Nanobody substitutions against a CGNR zinc finger protein

Target, zinc finger CGNR domain-containing protein (Terrabacteria group), possibly a single domain: MPSPIPHDWTPAPCLDLVNSRWSDHLGSGRSYDRLPEPLFRRAFLKRWGYRVRDPDSAGGIARLAALRTVLRRVMDGYVSGRPLSAAQRRLLEVEANRARAVLRLRRRGGEEELALEHSGEEWDVVSSEIAASAARLIAERGAVKECANPNCSWMFVDESKAGTRRWCNVSVCGSLVNVRRHRSHAGNQSRLRRA

Starting nanobody, numbered sequentially rather than by an antibody scheme: QVQLQESGGGLVQAGGSLRLSCAASGSINKGSFMGWYRQAPGKQREFVAISFDEYTGEAGSVKGRFTISRDNAKNTVYLQMNSLEPEDTAVYYCNVDREYPEYWGQGTQVTVSA

Co-folded model of the target and the binder:
């Protein structure tokens, strides 16, 4: 059985795709990948409204895996706080433009919204929409973070008012790191008193 | 500091093949982006292929025909170009991006005749 993961989907499909592969939060060195799982692919595509004829297409799965690798590398750069490299920016642009897009002004929830409508081959459309979501997060200065547990690779958007969220899930990674820190601090205090 | 030297360009007939090489001076870690770009007359420089870590990827326009590879022991990246078409005519540039700064070669001309 794979280890428990946060079931929180993110606000953006690029992060949900990146998070389809993650590291064991306990630090075993084991990694997990949900992209080969048909149920995950169908849930992901349905969540984001991506329509493809065959969600189990080997070519489609390969496209998503390759895109995930690019997006992980781009988002790693972004969350680090360093400027994106020229290569990271170019890769993101290439992926986002695999399908043609037109600008639409759409009314959504009573507000006008600028949207990109992609068209073309279905996997190009899906790839472009996922990549565009990363470009949008970066352009809007989204508060994307990587879990502060050094063993975890999960990415999320910090939507807290104070911008203080540090964990993918406080009940999992937050608790684990805090217990380790408490045990280390208590052990150090015991040594100091004996000294 | 990285300096790049491309080689392998030239004149070839449509349907032919060429192999471009780019030797880098200095150490290139596996995480560095190494890639190929091209610029045809009157056009913007465009992405052709890139490699970082174990990843390789090619632009859609050349996928299936062009393949990037690298030899980390020689600090060299290659572009195998098959089934060349006249539209592939351009100056091909090697690029290394070590996540700031970026380095470019001087370019090598590829000309594909009909």
């Amino acid at each position: 059985m794979p280890s428990p993961i946060p079931h929180d989907w993110t606000p953006a499909p690029c992060l949900d795709l990146v998070n389809s592969r993650w590291s064991d939060h306990l630090g075993s060195g084991r990694s997990y990948d949900r992209l080969p799982e048909p149920l995950f692919r169908r849930a992901f595509l349905k969540r984001w409204g991506y329509r493809v004829r065959d969600p189990d297409s080997a070519g489609g799965i390969a496209r998503l895996a390759a895109l995930r690798t690019v997006l992980r590398r781009v988002m790693d750069g972004y969350v680090s706080g360093r400027p994106l490299s020229a290569a990271q920016r170019r890769l993101l642009e290439v992926e986002a433009n695999r399908a043609r897009a037109v600008l639409r002004l759409r009314r959504r929830g009573g507000e006008e919204e600028l949207a990109l409508e992609h068209s073309g081959e279905e996997w190009d459309v899906v790839s472009s929409e996922i990549a565009a979501s990363a470009a949008r997060l970066i352009a809007e200065r989204g508060a994307v973070k990587e879990c502060a547990n050094p063993n975890c690779s999960w990415m999320f958007v910090d939507e807290s008012k104070a911008g203080t969220r540090r964990w993918c899930n406080v009940s999992v990674c937050g608790s684990l790191v805090n217990v380790r820190r408490h045990r280390s601090h208590a052990g150090n205090q015991s040594r100091l008193r004996r000294a | 500091q990285v300096q790049l030297q491309e080689s392998g360009g030239g004149l070839v007939q449509a349907g032919g093949s060429l192999r471009l090489s780019c030797a880098a001076s200095g150490s290139i870690n596996k995480g560095s982006f190494m890639g190929w770009y091209r610029q045809a007359p009157g056009k913007q420089r465009e992405f052709v292929a890139i490699s970082f870590d174990e990843y390789t990827g090619e632009a859609g326009s050349v996928k299936g025909r062009f393949t990037i590879s690298r030899d980390n022991a020689k600090n060299t990246v290659y572009l195998q170009m098959n089934s060349l078409e006249p539209e592939d005519t351009a100056v091909y540039y090697c690029n290394v991006d070590r996540e700031y700064p970026e380095y470019w070669g001087q370019g090598t001309q590829v000309t594909v005749s009909a």

All structures here are modelled, and every statement about binding is a computed prediction rather than a measurement.

Mutant 1. F52→D changes a CDR2 residue of the starting design, the first template, whose ring rests against target T69, R73 and L91. The result is a large predicted loss, and no reliable binding pose emerges. Although aspartate could in principle pair with an arginine, it probably cannot replace the nonpolar surface that covers target L91.

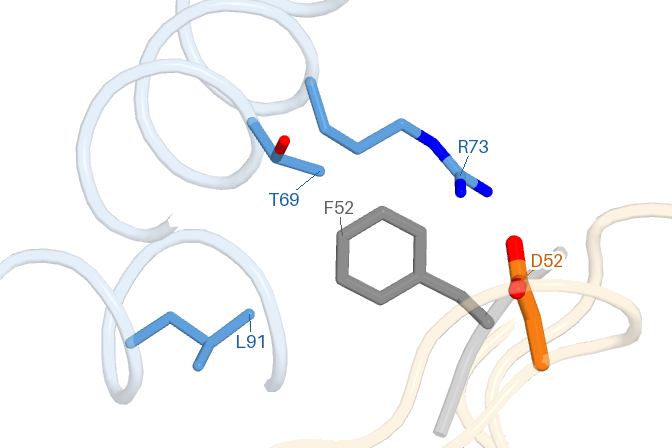
F52→D laid onto the template's pose near target T69, R73 and L91, with the old side chain gray, the new one orange and target residues blue. Dashes in these pictures mark polar contacts in a single prediction; the text counts only contacts that most of the models share.

Mutant 2. S32→T + F52→Y + Y55→F + N95→F. In CDR2, F52 meets target T69, R73 and L91, while Y55 covers target A66, T69 and V70. S32 (CDR1) grazes target R73, and N95 (CDR3) grazes target R90. The mutant underperforms in silico. Y52 hydrogen-bonds to target R73 and F55 reaches target L91 and E95, but both leave T69. Binder Y37 loses target R90, and binder D53 loses its salt bridge to R73. The new contacts may not repay these losses, though no single substitution can be blamed.

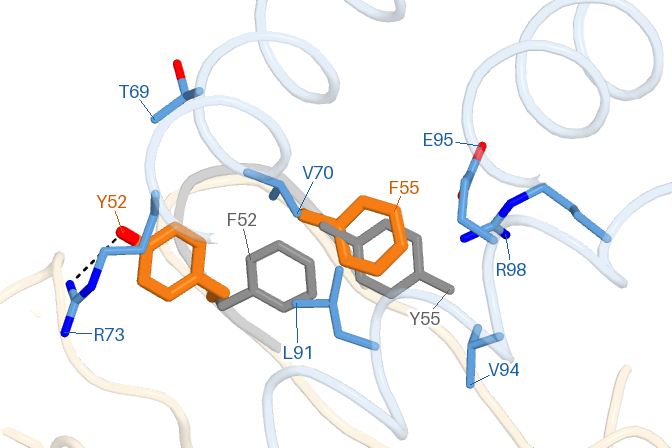
Y55→F and F52→Y, with the old binder laid onto the new pose, near target T69, V70, R73, L91 and E95.

Mutant 3. G31→L + Y55→D + N95→D + E99→D. The backbone of G31 (CDR1) hydrogen-bonds to target R73, with which E99 (CDR3) forms a salt bridge. Y55 covers target A66, T69 and V70, and N95 lies at the edge of target R90. The set is predicted to be severely damaging. The model cannot place the binder with confidence; putting a charge against the largely nonpolar patch beneath position 55 is one plausible cause.

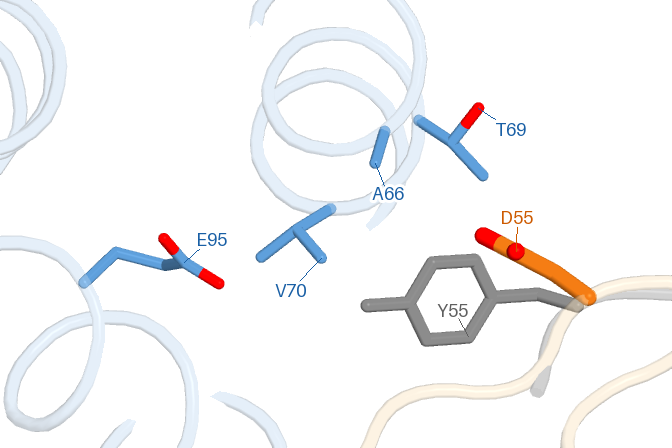
Y55→D laid onto the template's pose near target A66, T69, V70 and E95.

Mutant 4. F33→W + Y55→K + D97→Q + E99→S. F33 (CDR1) sits against target R73, A87, Q88 and L91, and D97 (CDR3) hydrogen-bonds to target S85 and the backbone of A86 and A87. Y55 and E99 have the contacts just described. A large predicted loss follows, again without a credible pose. Tryptophan may crowd its site, lysine is a poor match for a nonpolar patch, and two acidic partners of the target disappear together.

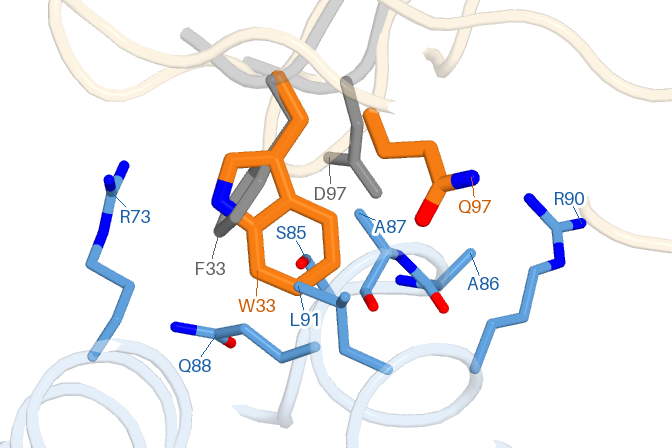
F33→W and D97→Q laid onto the template's pose near target R73, S85, A86, A87, Q88 and L91.

Mutant 5. P101→E alters a CDR3 residue with no persistent target contact. The mutant outperforms the template in silico and replaces it. E101 also stays clear of the target, but binder Y100 now lies against target S85 and hydrogen-bonds to the P83 backbone, and the backbone of binder E58 bonds to target R98. Binder F33 loses target L91, and binder E99 loses its R73 salt bridge. The benefit seems indirect, perhaps because removing proline lets CDR3 settle differently.

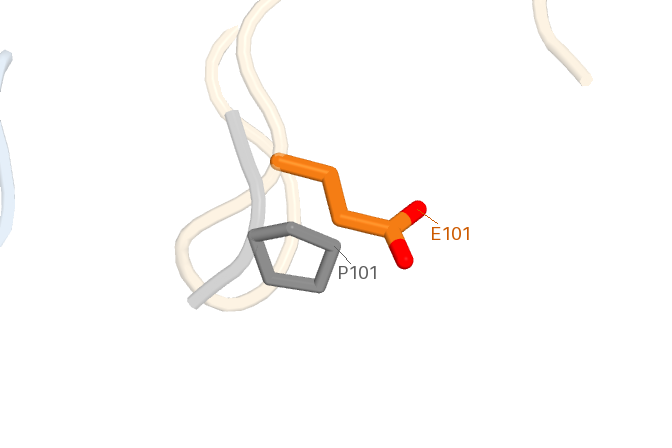
P101→E, with no target residue close enough to be drawn.

Mutant 6. F33→I + F52→L + E58→Y + Y100→N. In this template F33 contacts target R73, A87 and Q88, and F52 contacts target T69, V70, R73 and L91. E58 (CDR2) has its backbone bond to target R98, while Y100 runs along target R82 to S85. The combination gives a predicted gain and becomes the template.

The pose shifts: I33 reaches target L91, L52 keeps T69, R73 and L91, N100 hydrogen-bonds to R73 and Q88, and Y58 makes no lasting contact. Binder F47 and I50 take up target R90 as binder Y37 releases it, and binder D53 loses its salt bridge to R73. Smaller aliphatic side chains may seat better against these helices, but their share of the gain is not isolated.

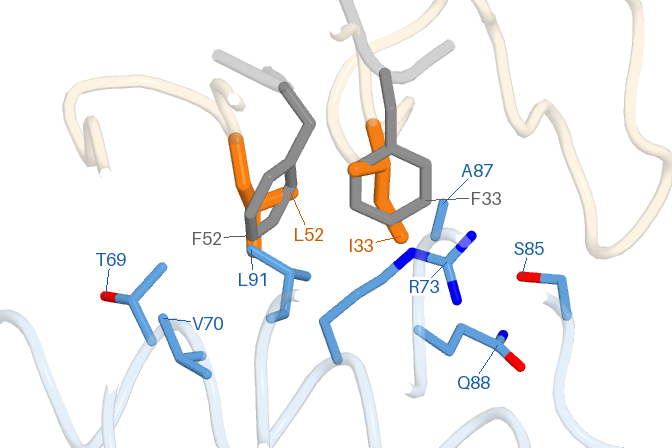
F33→I and F52→L near target T69, V70, R73, A87, Q88 and L91.

Mutant 7. E99→D shortens a CDR3 side chain that now only brushes target R73 and R82. The substitution is predicted to be tolerated, with no clear change, so the template stays. D99 makes no lasting contact, suggesting that position 99 contributes little in this pose.

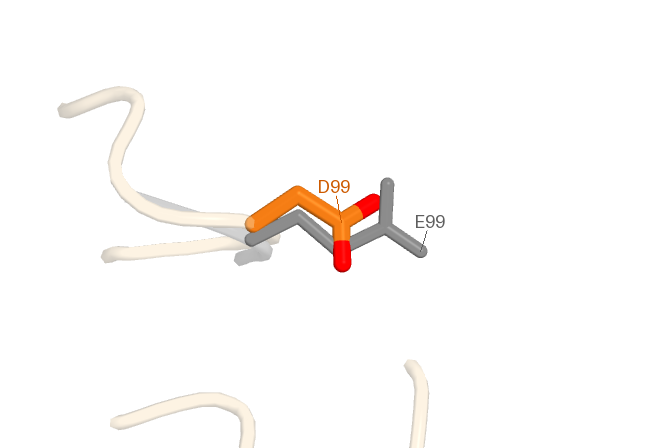
E99→D, with no target residue near enough to show.

Mutant 8. N29→T + I33→V + L52→I + T56→A. N29 (CDR1) and T56 (CDR2) have no regular target partners. I33 meets target R73, A87, Q88 and L91, and L52 meets target T69, R73 and L91. This set is predicted to be damaging. V33 no longer reaches target Q88, I52 keeps the same partners, and T29 and A56 remain unengaged. Valine may underfill its site, or isoleucine's branching may fit less well at 52; the mutant does not separate these possibilities.

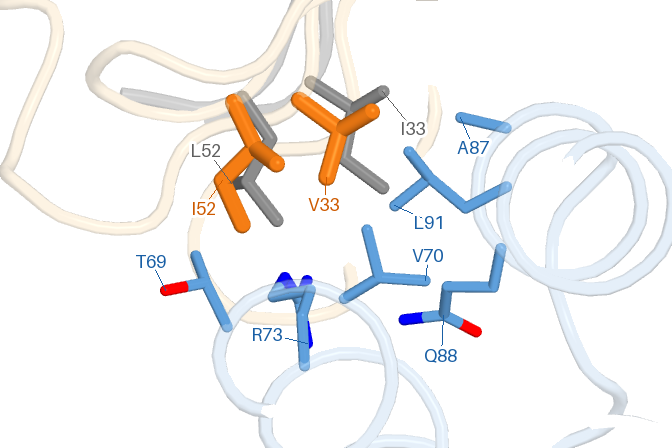
I33→V and L52→I near target T69, R73, A87, Q88 and L91.

Mutant 9. G31→D + S32→D + T56→A + E99→D. G31 bonds to target R73 through its backbone, E99 brushes target R73 and R82, and S32 and T56 have no consistent contacts. The set is predicted to be advantageous, and all of it passes into the new template. D31 only grazes target R73 and D99 only grazes R82, while D32 and A56 stay unengaged. Binder N100 trades its bonds to target R73 and Q88 for one to the P83 backbone, and binder D97 loses a salt bridge to R73. These contacts do not explain the gain, though added negative charge might suit the arginine-rich surface.

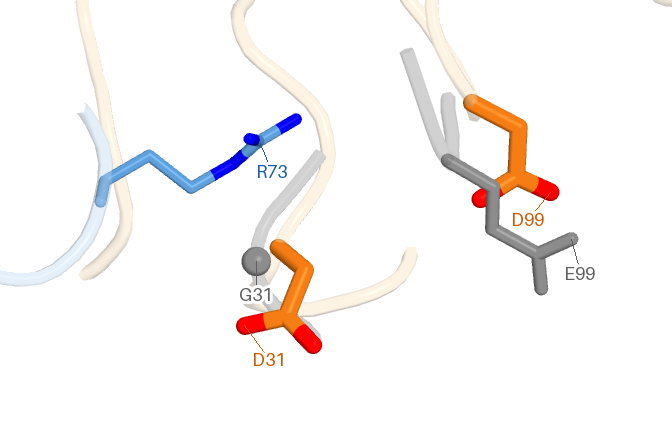
G31→D and E99→D, shown with target R73.

Mutant 10. Y55→G + Y58→Q + D99→Y + N100→I. Y55 now spans target A66, V70, L91 and E95, hydrogen-bonding to E95. Y58 and D99 lightly touch target V94 and R82, respectively, and N100 contacts target R82 and the P83 backbone. The mutant underperforms by a wide margin in silico. G55 and Q58 lose hold of the target, Y99 leans on target R73, and I100 keeps R82 without the P83 bond. Removing the ring at 55 is the likeliest cause, since it bridges two target helices.

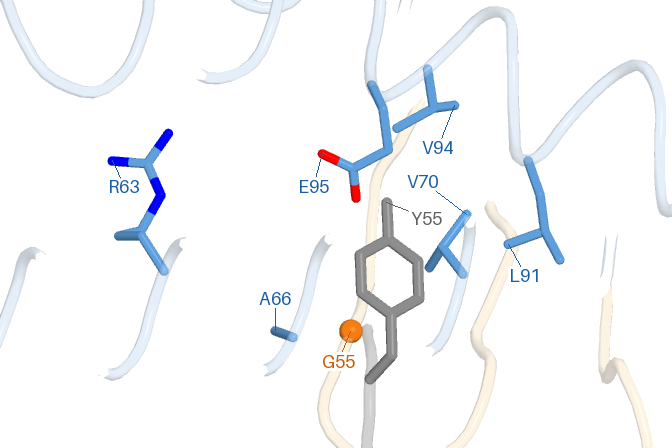
Y55→G near target A66, V70, L91 and E95.

Mutant 11. D31→N + I33→P + Y58→W + D97→F. D31 and Y58 are marginal neighbors of target R73 and V94, respectively. I33 contacts target R73, A87, Q88 and L91, while D97 hydrogen-bonds to target S85 and rests against A87. Together the substitutions bring a large predicted loss. N31 makes a backbone bond to target R73 and W58 stays peripheral, but P33 gives up Q88 and L91, and F97 lies against S85 without bonding to it. Binder N100 also loses target R82 and P83. Poorer packing at 33 and lost polar anchoring in CDR3 probably both matter.

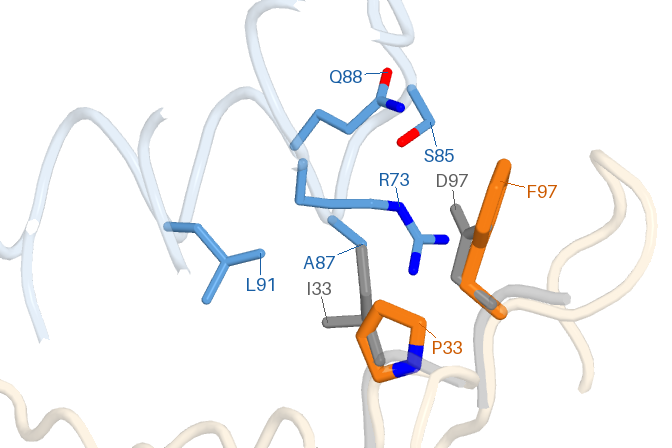
I33→P and D97→F near target R73, S85, A87, Q88 and L91.

Mutant 12. D53→T changes a CDR2 residue that no longer holds any target residue. Predicted binding is essentially unchanged, and the template is kept. T53 skims target T69, and binder N100 adds contact with target S85. The charge at 53 appears dispensable now that its early salt bridge is gone.

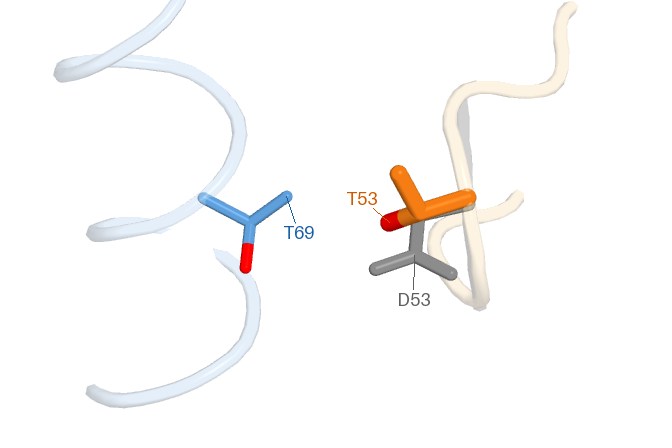
D53→T beside target T69.

Mutant 13. N100→S replaces the CDR3 residue that lies against target R82 and hydrogen-bonds to the P83 backbone. It is predicted to be tolerated, with no advantage, and is not carried forward. S100 has only glancing contact with target S85 and Q88, so the asparagine's interactions seem to add little on their own.

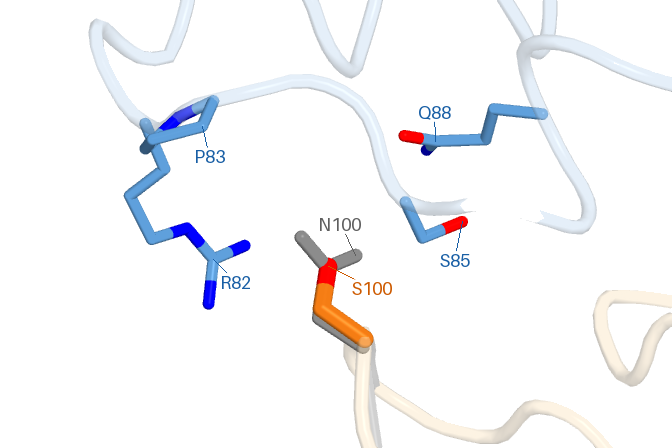
N100→S near target R82, P83, S85 and Q88.

Mutant 14. D31→H swaps a CDR1 residue at the fringe of target R73. The mutant is level with the template in silico, and D31 stays. H31 bonds to target R73 through its backbone, as glycine and asparagine did. Negative charge at 31 therefore seems unnecessary, and is unlikely to explain the gain in mutant 9 by itself.

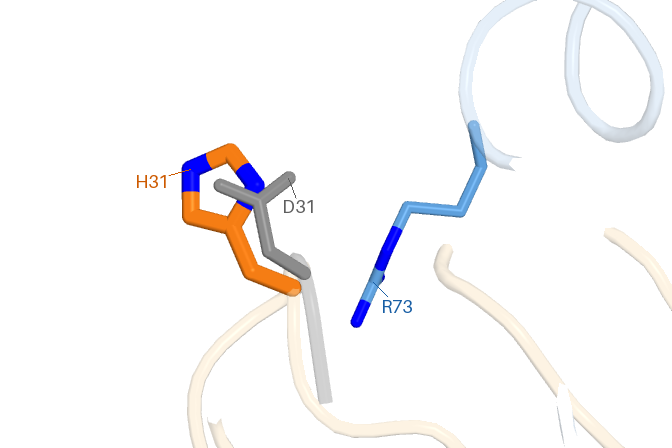
D31→H beside target R73.

Mutant 15. D53→T + D97→I + N100→E + E102→T. D53 is unengaged, D97 contacts target S85 and A87, N100 contacts target R82 and P83, and E102 (CDR3) just reaches target A86. The prediction is a large loss. E100 forms a salt bridge with target R82, but I97 keeps only A87, T102 makes no lasting contact, and binder I33 loses target Q88. Since D53→T was neutral alone, suspicion falls on CDR3, especially the missing hydrogen bond from position 97 to target S85.

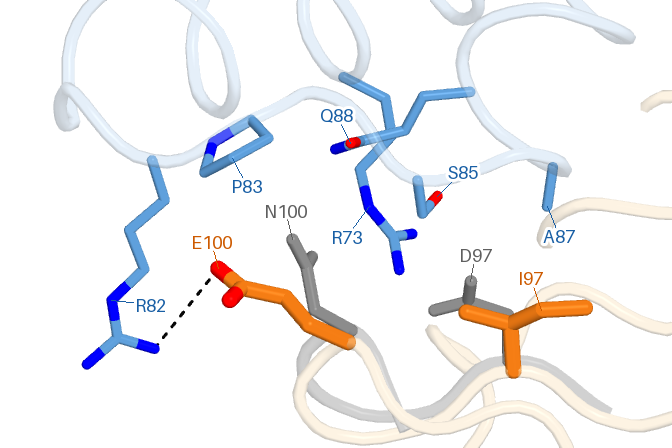
N100→E and D97→I near target R82, P83, S85, A87 and Q88.

Mutant 16. N100→H again varies the residue beside target R82 and P83. The substitution is predicted to be neutral, leaving the template in place. H100 preserves the R82 contact and the P83 backbone bond and also rests against target S85. Together with the serine result, this suggests that the site accepts uncharged polar side chains of different sizes.

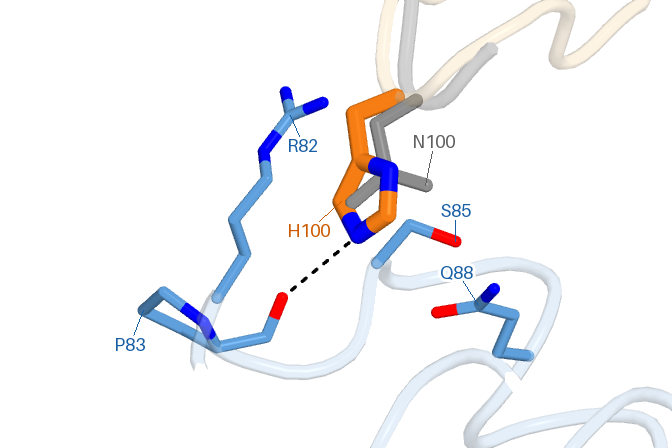
N100→H near target R82, P83, S85 and Q88.

The best design is mutant 9, which shows a large predicted gain over the start and has a confidently modelled interface. It carries G31→D + S32→D + F33→I + F52→L + T56→A + E58→Y + E99→D + Y100→N + P101→E.

Final nanobody: QVQLQESGGGLVQAGGSLRLSCAASGSINKDDIMGWYRQAPGKQREFVAISLDEYAGYAGSVKGRFTISRDNAKNTVYLQMNSLEPEDTAVYYCNVDRDNEEYWGQGTQVTVSA

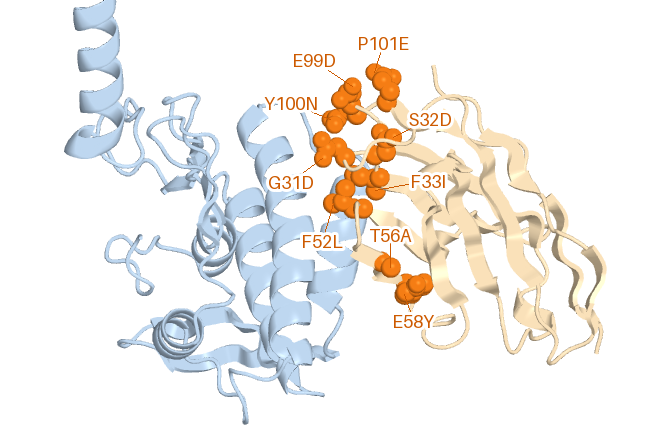
The final complex, with the target pale blue, the binder pale orange and side chains that differ from the start as orange spheres.

The predictions favor a binder that covers the target's helical face around V70, R73, A87 and L91 with nonpolar side chains. Binder I33 and L52 converge on target R73 and L91, while binder F47 and I50 cover the stretch from target A87 to V94. Binder Y55 supplies a ring across target A66, V70 and L91 and a hydrogen bond to E95, and binder D97 provides a short polar anchor at target S85. Every mutant that replaces Y55 or D97 underperforms in silico, although each also carries other substitutions.

At the binder's periphery, the predictions favor glutamate over proline at 101, accept asparagine, serine or histidine at 100, and tolerate the single substitutions tried at 31, 53 and 99. They argue against aspartate at 52 and, less directly, against charge or glycine at 55, valine or proline at 33, and hydrophobic residues at 97. On this arginine-rich target, a new salt bridge is no guarantee of a predicted gain, and preserving the nonpolar core and the S85 anchor appears to matter more.